# Shaping a minibinder against integration host factor subunit beta

The target is bacterial integration host factor subunit beta: MTKADIVNEIAQKTGREKKAVTECVEAFMETVTEELARGGRIELRDFGNFMVKERAAKVGRNPATGTVVNIAARKMPVFKPSKSLKDKVQN

Our starting minibinder is: PSDEDDRRDLFLFVAGTFLAIVLLAVGGDRSRARSALSDMADYFERKGNEDLAESTREIIEEI

Predicted complex (target, then binder):
């Protein structure tokens, strides 16, 4: 199932024009993206949460040289599916 | 390596995750959802975005 398939199904279920549905789907994705870029979170009951997680600084090693490489602490986006979503698709 | 490139990767992560989870919720097809996420993780890895590749793989572990 593609983005276009999802848009078509929503348009059929709601009776709205495909163009309007496409705009809403794209705006939703942009809104989530913008909130994550701000370091915020999006909570969608029964679907999941988009949030930003800090990755701790760590020490790595270049296997070719054995040289220690330091990796800085950083922020990264994550998604956590809701329990109800995971339960729905079990079995 | 611009702010625009980083923002595009973030959008792809959001969009790809949303579509994979919809595959899971509507079709119940864990295999296709995991495959779509795996393809996205591989894309981020090839592009050098290891953080997004890791975040994507963590979703695979949850579903």
């Amino acid at each position: 199932m593609t983005k276009a398939d999802i848009v078509n199904e929503i348009a059929q279920k709601t009776g709205r024009e495909k163009k309007a549905v496409t705009e809403c789907v794209e705006a939703f994705m942009e809104t989530v993206t913008e909130e994550l870029a701000r370091g915020g979170r999006i909570e969608l009951r029964d679907f999941g949460n988009f949030m930003v997680k800090e990755r701790a600084a760590k020490v790595g090693r270049n296997p070719a040289t054995g040289t220690v490489v330091n990796i800085a602490a950083r922020k990264m986006p994550v998604f956590k599916p809701s329990k109800s979503l995971k339960d729905k698709v079990q079995n | 390596p611009s702010d625009e490139d980083d923002r595009r990767d973030l959008f792809l992560f959001v969009a790809g995750t949303f579509l994979a989870i919809v595959l899971l919720a509507v079709g119940g097809d864990r295999s296709r959802a995991r495959s779509a996420l795996s393809d996205m993780a591989d894309y981020f890895e090839r592009k050098g975005n290891e953080d997004l590749a890791e975040s994507t793989r963590e979703i695979i572990e949850e579903i």

Every structure and every change in binding here is a computer prediction, with nothing measured.

## The target's aromatic patch and neighboring strand

We begin with I21Y/L24I, in the binder's first helix. I21 rests against target F47, F79 and L85, and L24 against target V89. Predicted affinity is far lower, and the binder can no longer be placed reliably. Tyrosine may be too bulky or polar for this greasy patch, though the branched isoleucine could share the blame.

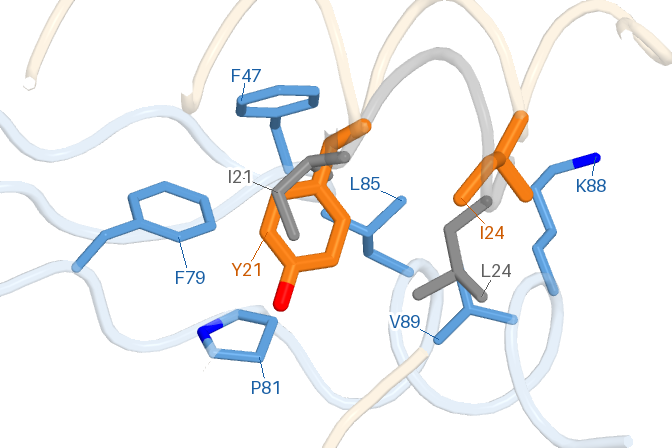
I21Y/L24I near target F47, F79, L85 and V89, with old side chains gray, new ones orange and target residues blue. Throughout, dashed lines are the polar contacts of just the one model drawn; a bond that most other predictions lack is treated as absent in the text.

The starting design remains the current lead, and we try E62R in its third helix. E62 forms salt bridges with target K80 and K86 and touches P81. The calculation disfavors the swap. Arginine still lies against target K80 and P81, but the bridges are gone, and its positive charge probably repels K80.

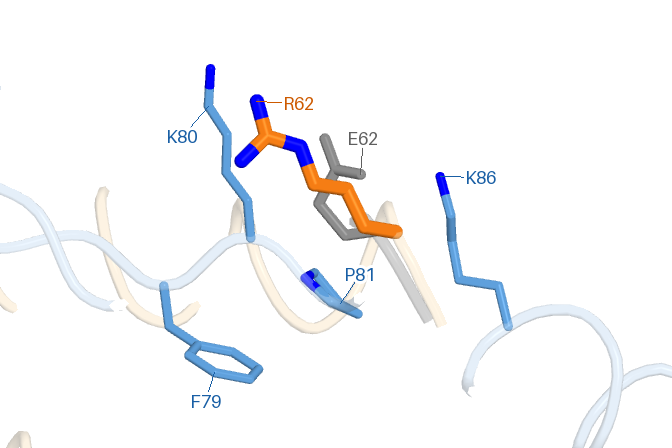
E62R beside target K80, P81 and K86.

On the same helix, consider S55R/I59M. Binder S55 hydrogen-bonds to the backbone of target P77, while I59 leans on target F79. This pair is strongly disfavored and yields no dependable complex. A serine that reaches the opposing backbone suggests a close approach, perhaps too close for arginine, but we cannot separate the swaps.

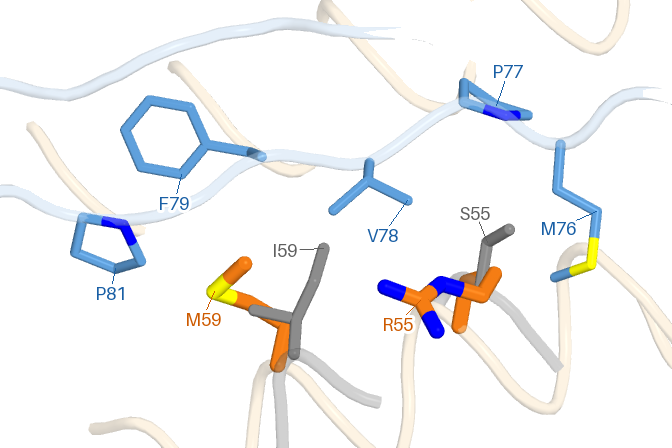
S55R/I59M with target M76, P77, V78 and F79.

## Along the binder's first helix

Next comes F11W/L23F. Binder F11 lies across target M29, E30 and T33, and L23 meets target M1. Predicted affinity is essentially unchanged, so the current lead stays. W11 keeps target M29 and T33 but loses E30, and F23 still meets M1. The larger side chains apparently find nothing extra to hold.

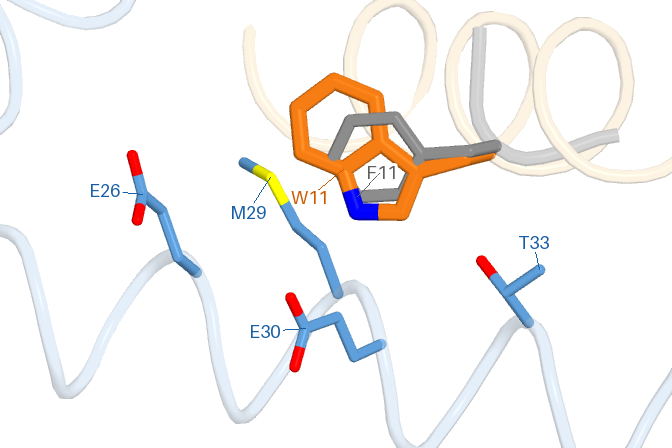
F11W among target E26, M29, E30 and T33.

What about L10M/V14A? Binder L10 nestles among target T33, L36, A37 and P77, and V14 among target M29, V32, T33 and F50. Predicted affinity is much lower, with no trustworthy arrangement to inspect. Alanine may leave a hollow, and flexible methionine may fill leucine's place less snugly.

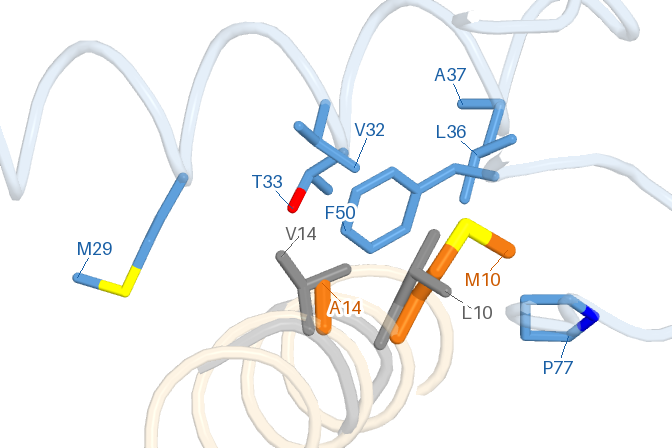
L10M/V14A facing target M29, V32, T33, L36, A37, F50 and P77.

In F13L/V26M, the old F13 touches target P77 and V78, while V26 has no regular partner on the target. The calculation heavily disfavors this trial and leaves the binder's position uncertain. Losing a broad ring against the target strand is a plausible cause, although the new methionine could also interfere.

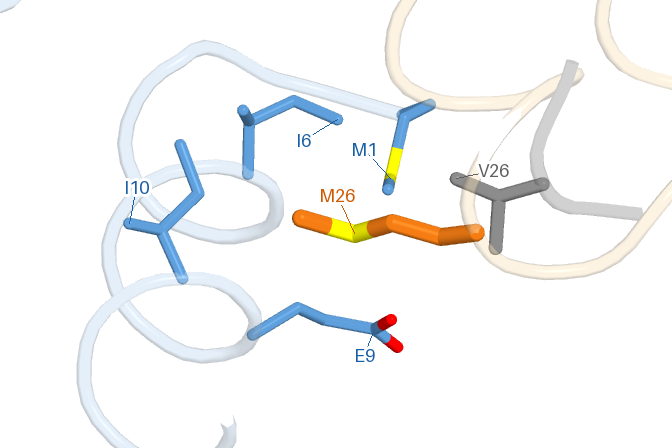
V26M near target M1, I6, E9 and I10.

## The charged edge and the phenylalanine cluster

Now take E54P, at a glutamate in the binder's third helix that pairs with target R55. Predicted affinity is lower. Proline merely grazes target M76, and the salt bridge disappears. That loss may be enough, but proline also lacks the backbone hydrogen that helps hold a helix together.

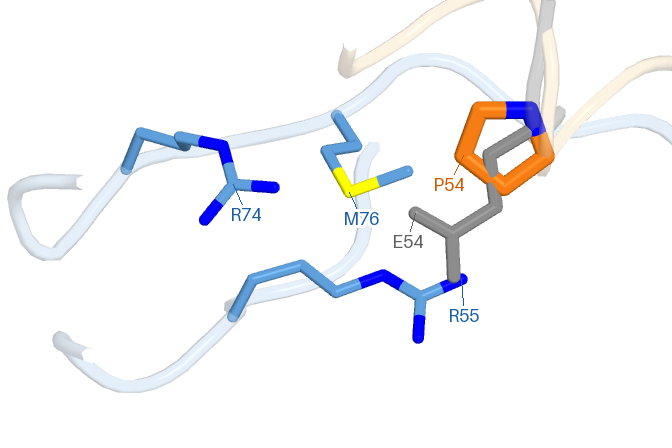
E54P alongside target R55, R74 and M76.

With F18Y/A25M we return to the first helix. F18 sits against target F28, M29 and F47, and A25 just brushes target L85 and K88. The pair is disfavored by the calculation. M25 settles against target F47 and L85, but Y18 loses target F28. Perhaps a hydroxyl in this oily pocket costs more than the methionine adds.

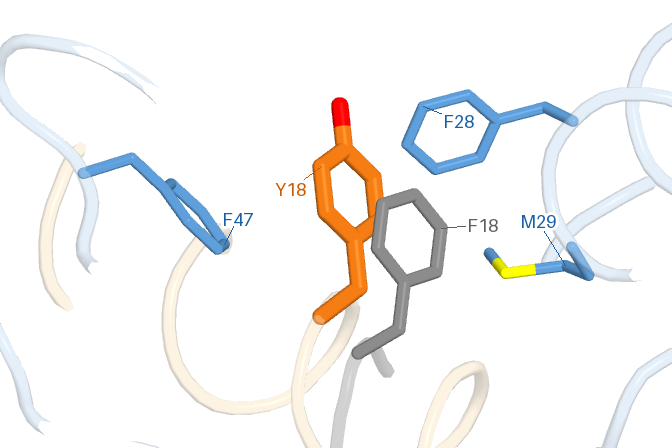
F18Y with target F28, M29 and F47.

The following trial is I21T/I63L. Binder I21, remember, contacts target F47, F79 and L85, while the terminal I63 skims target P81. Predicted affinity comes out lower. Yet T21 keeps the same neighbors and L63 now rests on P81, so the contacts do not explain it. Threonine may simply be too small and polar here.

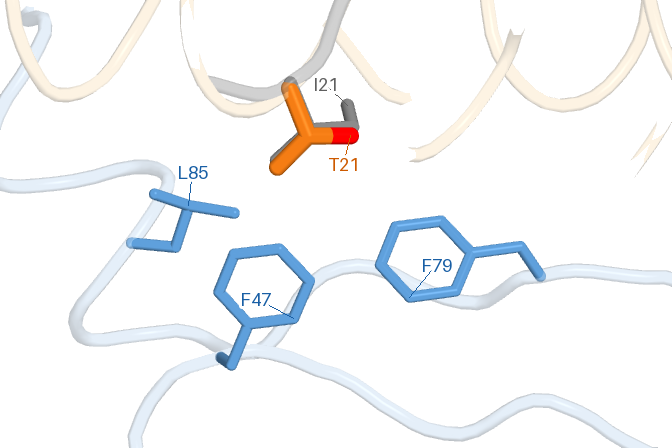
I21T against target F47, F79 and L85.

Then we have T17M/E58D. Binder T17 lies against target F50 and F79, and E58 makes a salt bridge with target R55. The calculation strongly disfavors the combination and settles on no clear binding mode. Methionine might crowd the rings, or the shorter aspartate might fall short of its partner.

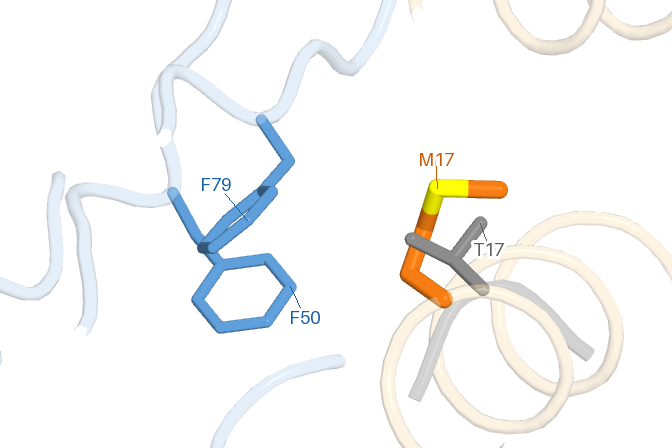
T17M next to target F50 and F79.

## Between the target's strands and helices

Still working from the starting design, we try F13W/A15E. F13 touches target P77 and V78, and A15 touches target M29. Predicted affinity is higher, and this becomes the current lead.

W13 keeps the old contacts and extends to target F50 and F79. E15 stays against target M29 and adds a salt bridge with K3, while binder I21 loses target L85. Broader aromatic packing and the new charge pair are both plausible contributors, and this trial cannot divide the credit.

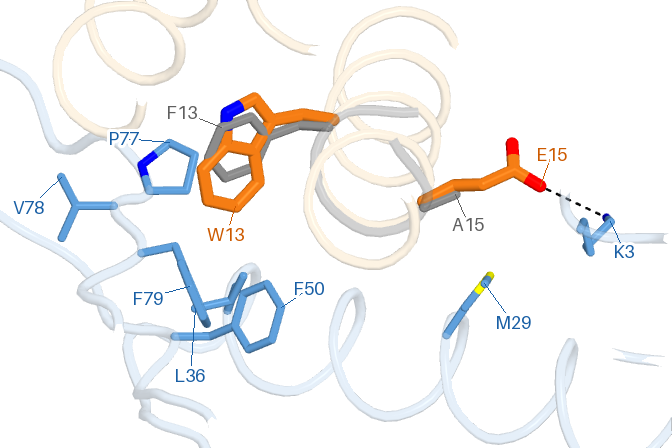
F13W/A15E with target K3, M29, F50, P77, V78 and F79.

From that design comes W13L/E54Q. W13 spans the strand residues we just met, and E54 now only grazes target R55 and M76. Predicted affinity is far lower, and no reliable complex emerges. Both trials with leucine at binder position 13 end this way, which suggests a need for a ring, though each includes another swap.

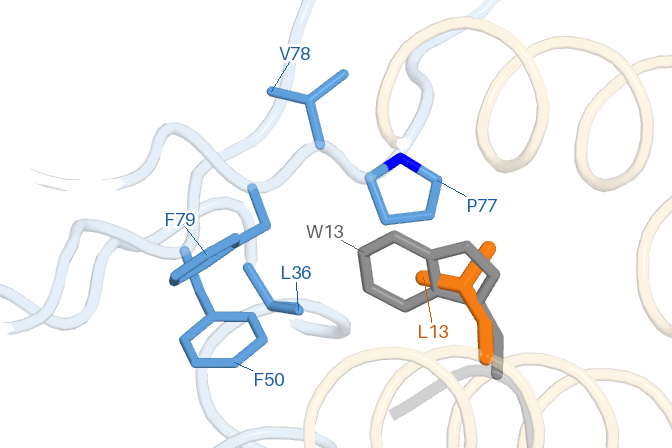
W13L among target L36, F50, P77, V78 and F79.

Now F11R, on its own, replaces the binder ring lying over target M29, E30 and T33. The calculation favors it, and we carry it into the current lead.

R11 retains target M29 and T33 and forms salt bridges with E26 and E30. Its long stem can pack while its charged tip pairs with acids, something neither phenylalanine nor tryptophan offers. That seems to outweigh having binder R11 near target K3 and binder E15 near target E26, both like-charge pairings. Elsewhere, binder L19 gains target T2, and binder V14 loses T33.

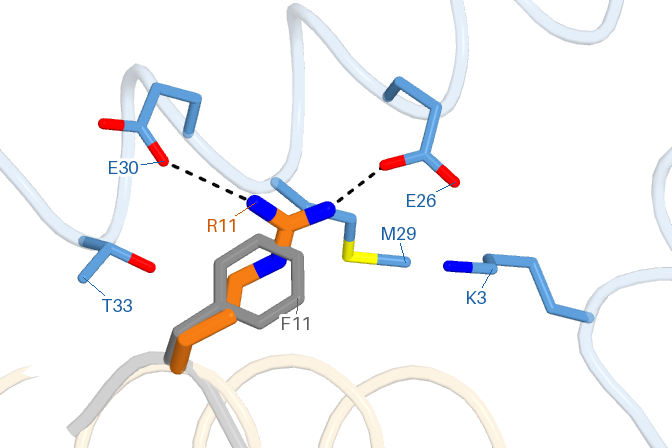
F11R beside target E26, M29, E30 and T33.

## The middle and far end of the first helix

Our next trial is T17I/G28L. Binder T17 sits on target F50 and F79, and G28, in a loop, lightly brushes target V89. The pair is heavily disfavored. I17 meets the same rings, L28 only skims target K88, and binder V22 loses target F47, although binder E15 is no longer close to target E26.

These shifts hardly explain so large a drop. Isoleucine, like methionine, may be too large at position 17, or the loop may need glycine's flexibility.

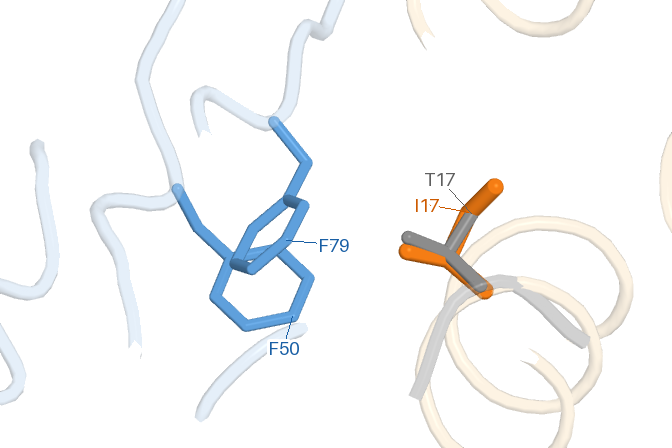
T17I facing target F50 and F79.

Consider D3P/G27H, where neither original binder residue has a steady contact with the target. Predicted affinity is higher, and both swaps join the current lead. H27 rests on target M1 and hydrogen-bonds to target E9. Binder L19 and V22 also pick up M1, and L24 gains target L85.

Histidine offers the more visible explanation, since P3 still has no steady partner. But proline is often comfortable at the start of a helix and could help indirectly.

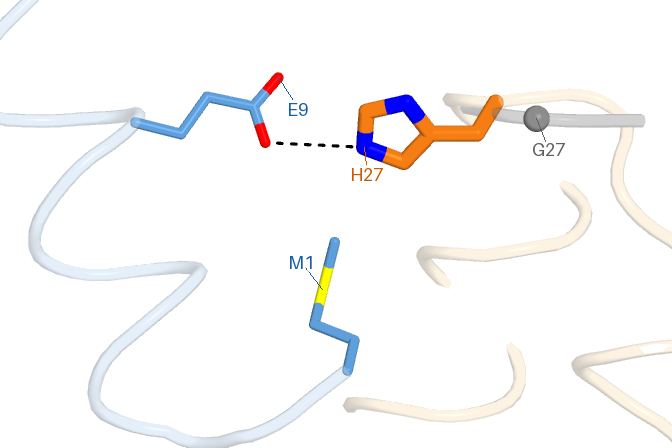
G27H near target M1 and E9.

## The strand surface and target K3

We turn to W13F/E15K. Binder W13 covers target F50, P77, V78 and F79. E15 touches target M29 and bridges to K3, with target E26 nearby. Predicted affinity is much lower.

F13 reaches only target P77 and V78, and K15, still on M29, puts a positive charge beside target K3. Binder R11 moves away from K3 but also loses target M29 and its bridge to E26. New packing by binder V14, L19 and S55 evidently does not compensate. The smaller ring and the reversed charge may both contribute.

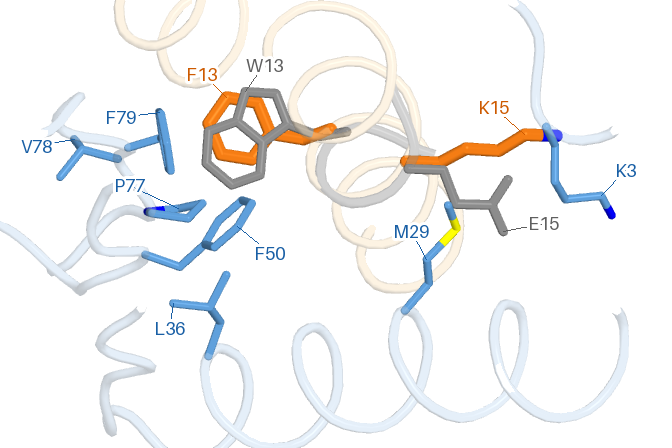
W13F/E15K with target K3, M29, F50, P77, V78 and F79.

## The whole interface

The best design carries D3P/F11R/F13W/A15E/G27H, with a confidently modelled interface and far higher predicted affinity than the start.

Its sequence is: PSPEDDRRDLRLWVEGTFLAIVLLAVHGDRSRARSALSDMADYFERKGNEDLAESTREIIEEI

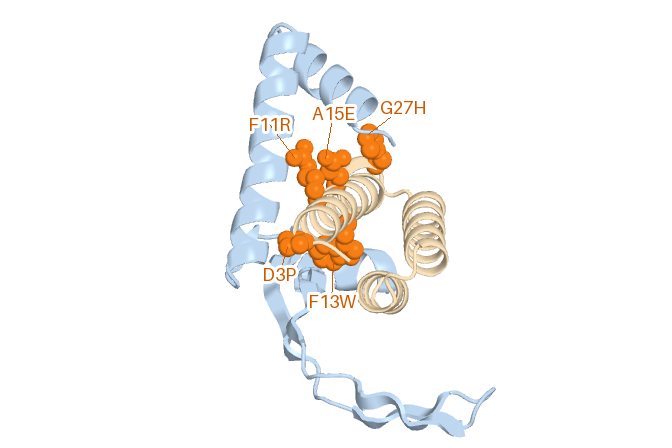
The final complex, with the target pale blue, the binder pale orange and side chains that differ from the start as orange spheres.

So what does this target want? The predictions favor a largely hydrophobic first helix, with binder L10, V14, F18 and I21 against the target's helices and aromatic patch, and L19, V22 and L23 against its N-terminal region. They favor designs with a broad aromatic side chain at position 13, preferably tryptophan, and a compact threonine at 17.

Around that core, they favor matched polar partners: arginine at binder position 11 for target E26 and E30, glutamate at 15 for target K3, and histidine at 27 for target E9 and M1. On the third helix, small S55 reaches the target backbone, while acidic D51, E54, E58 and E62 face target R74, R55, K80 and K86.

The clearest things to avoid, from single swaps, are arginine at binder position 62 and proline at 54. More tentatively, because the swaps come in pairs, the predictions disfavor lysine at 15, smaller side chains at 13 or 14, larger ones at 17, and hydroxyl groups at 18 or 21.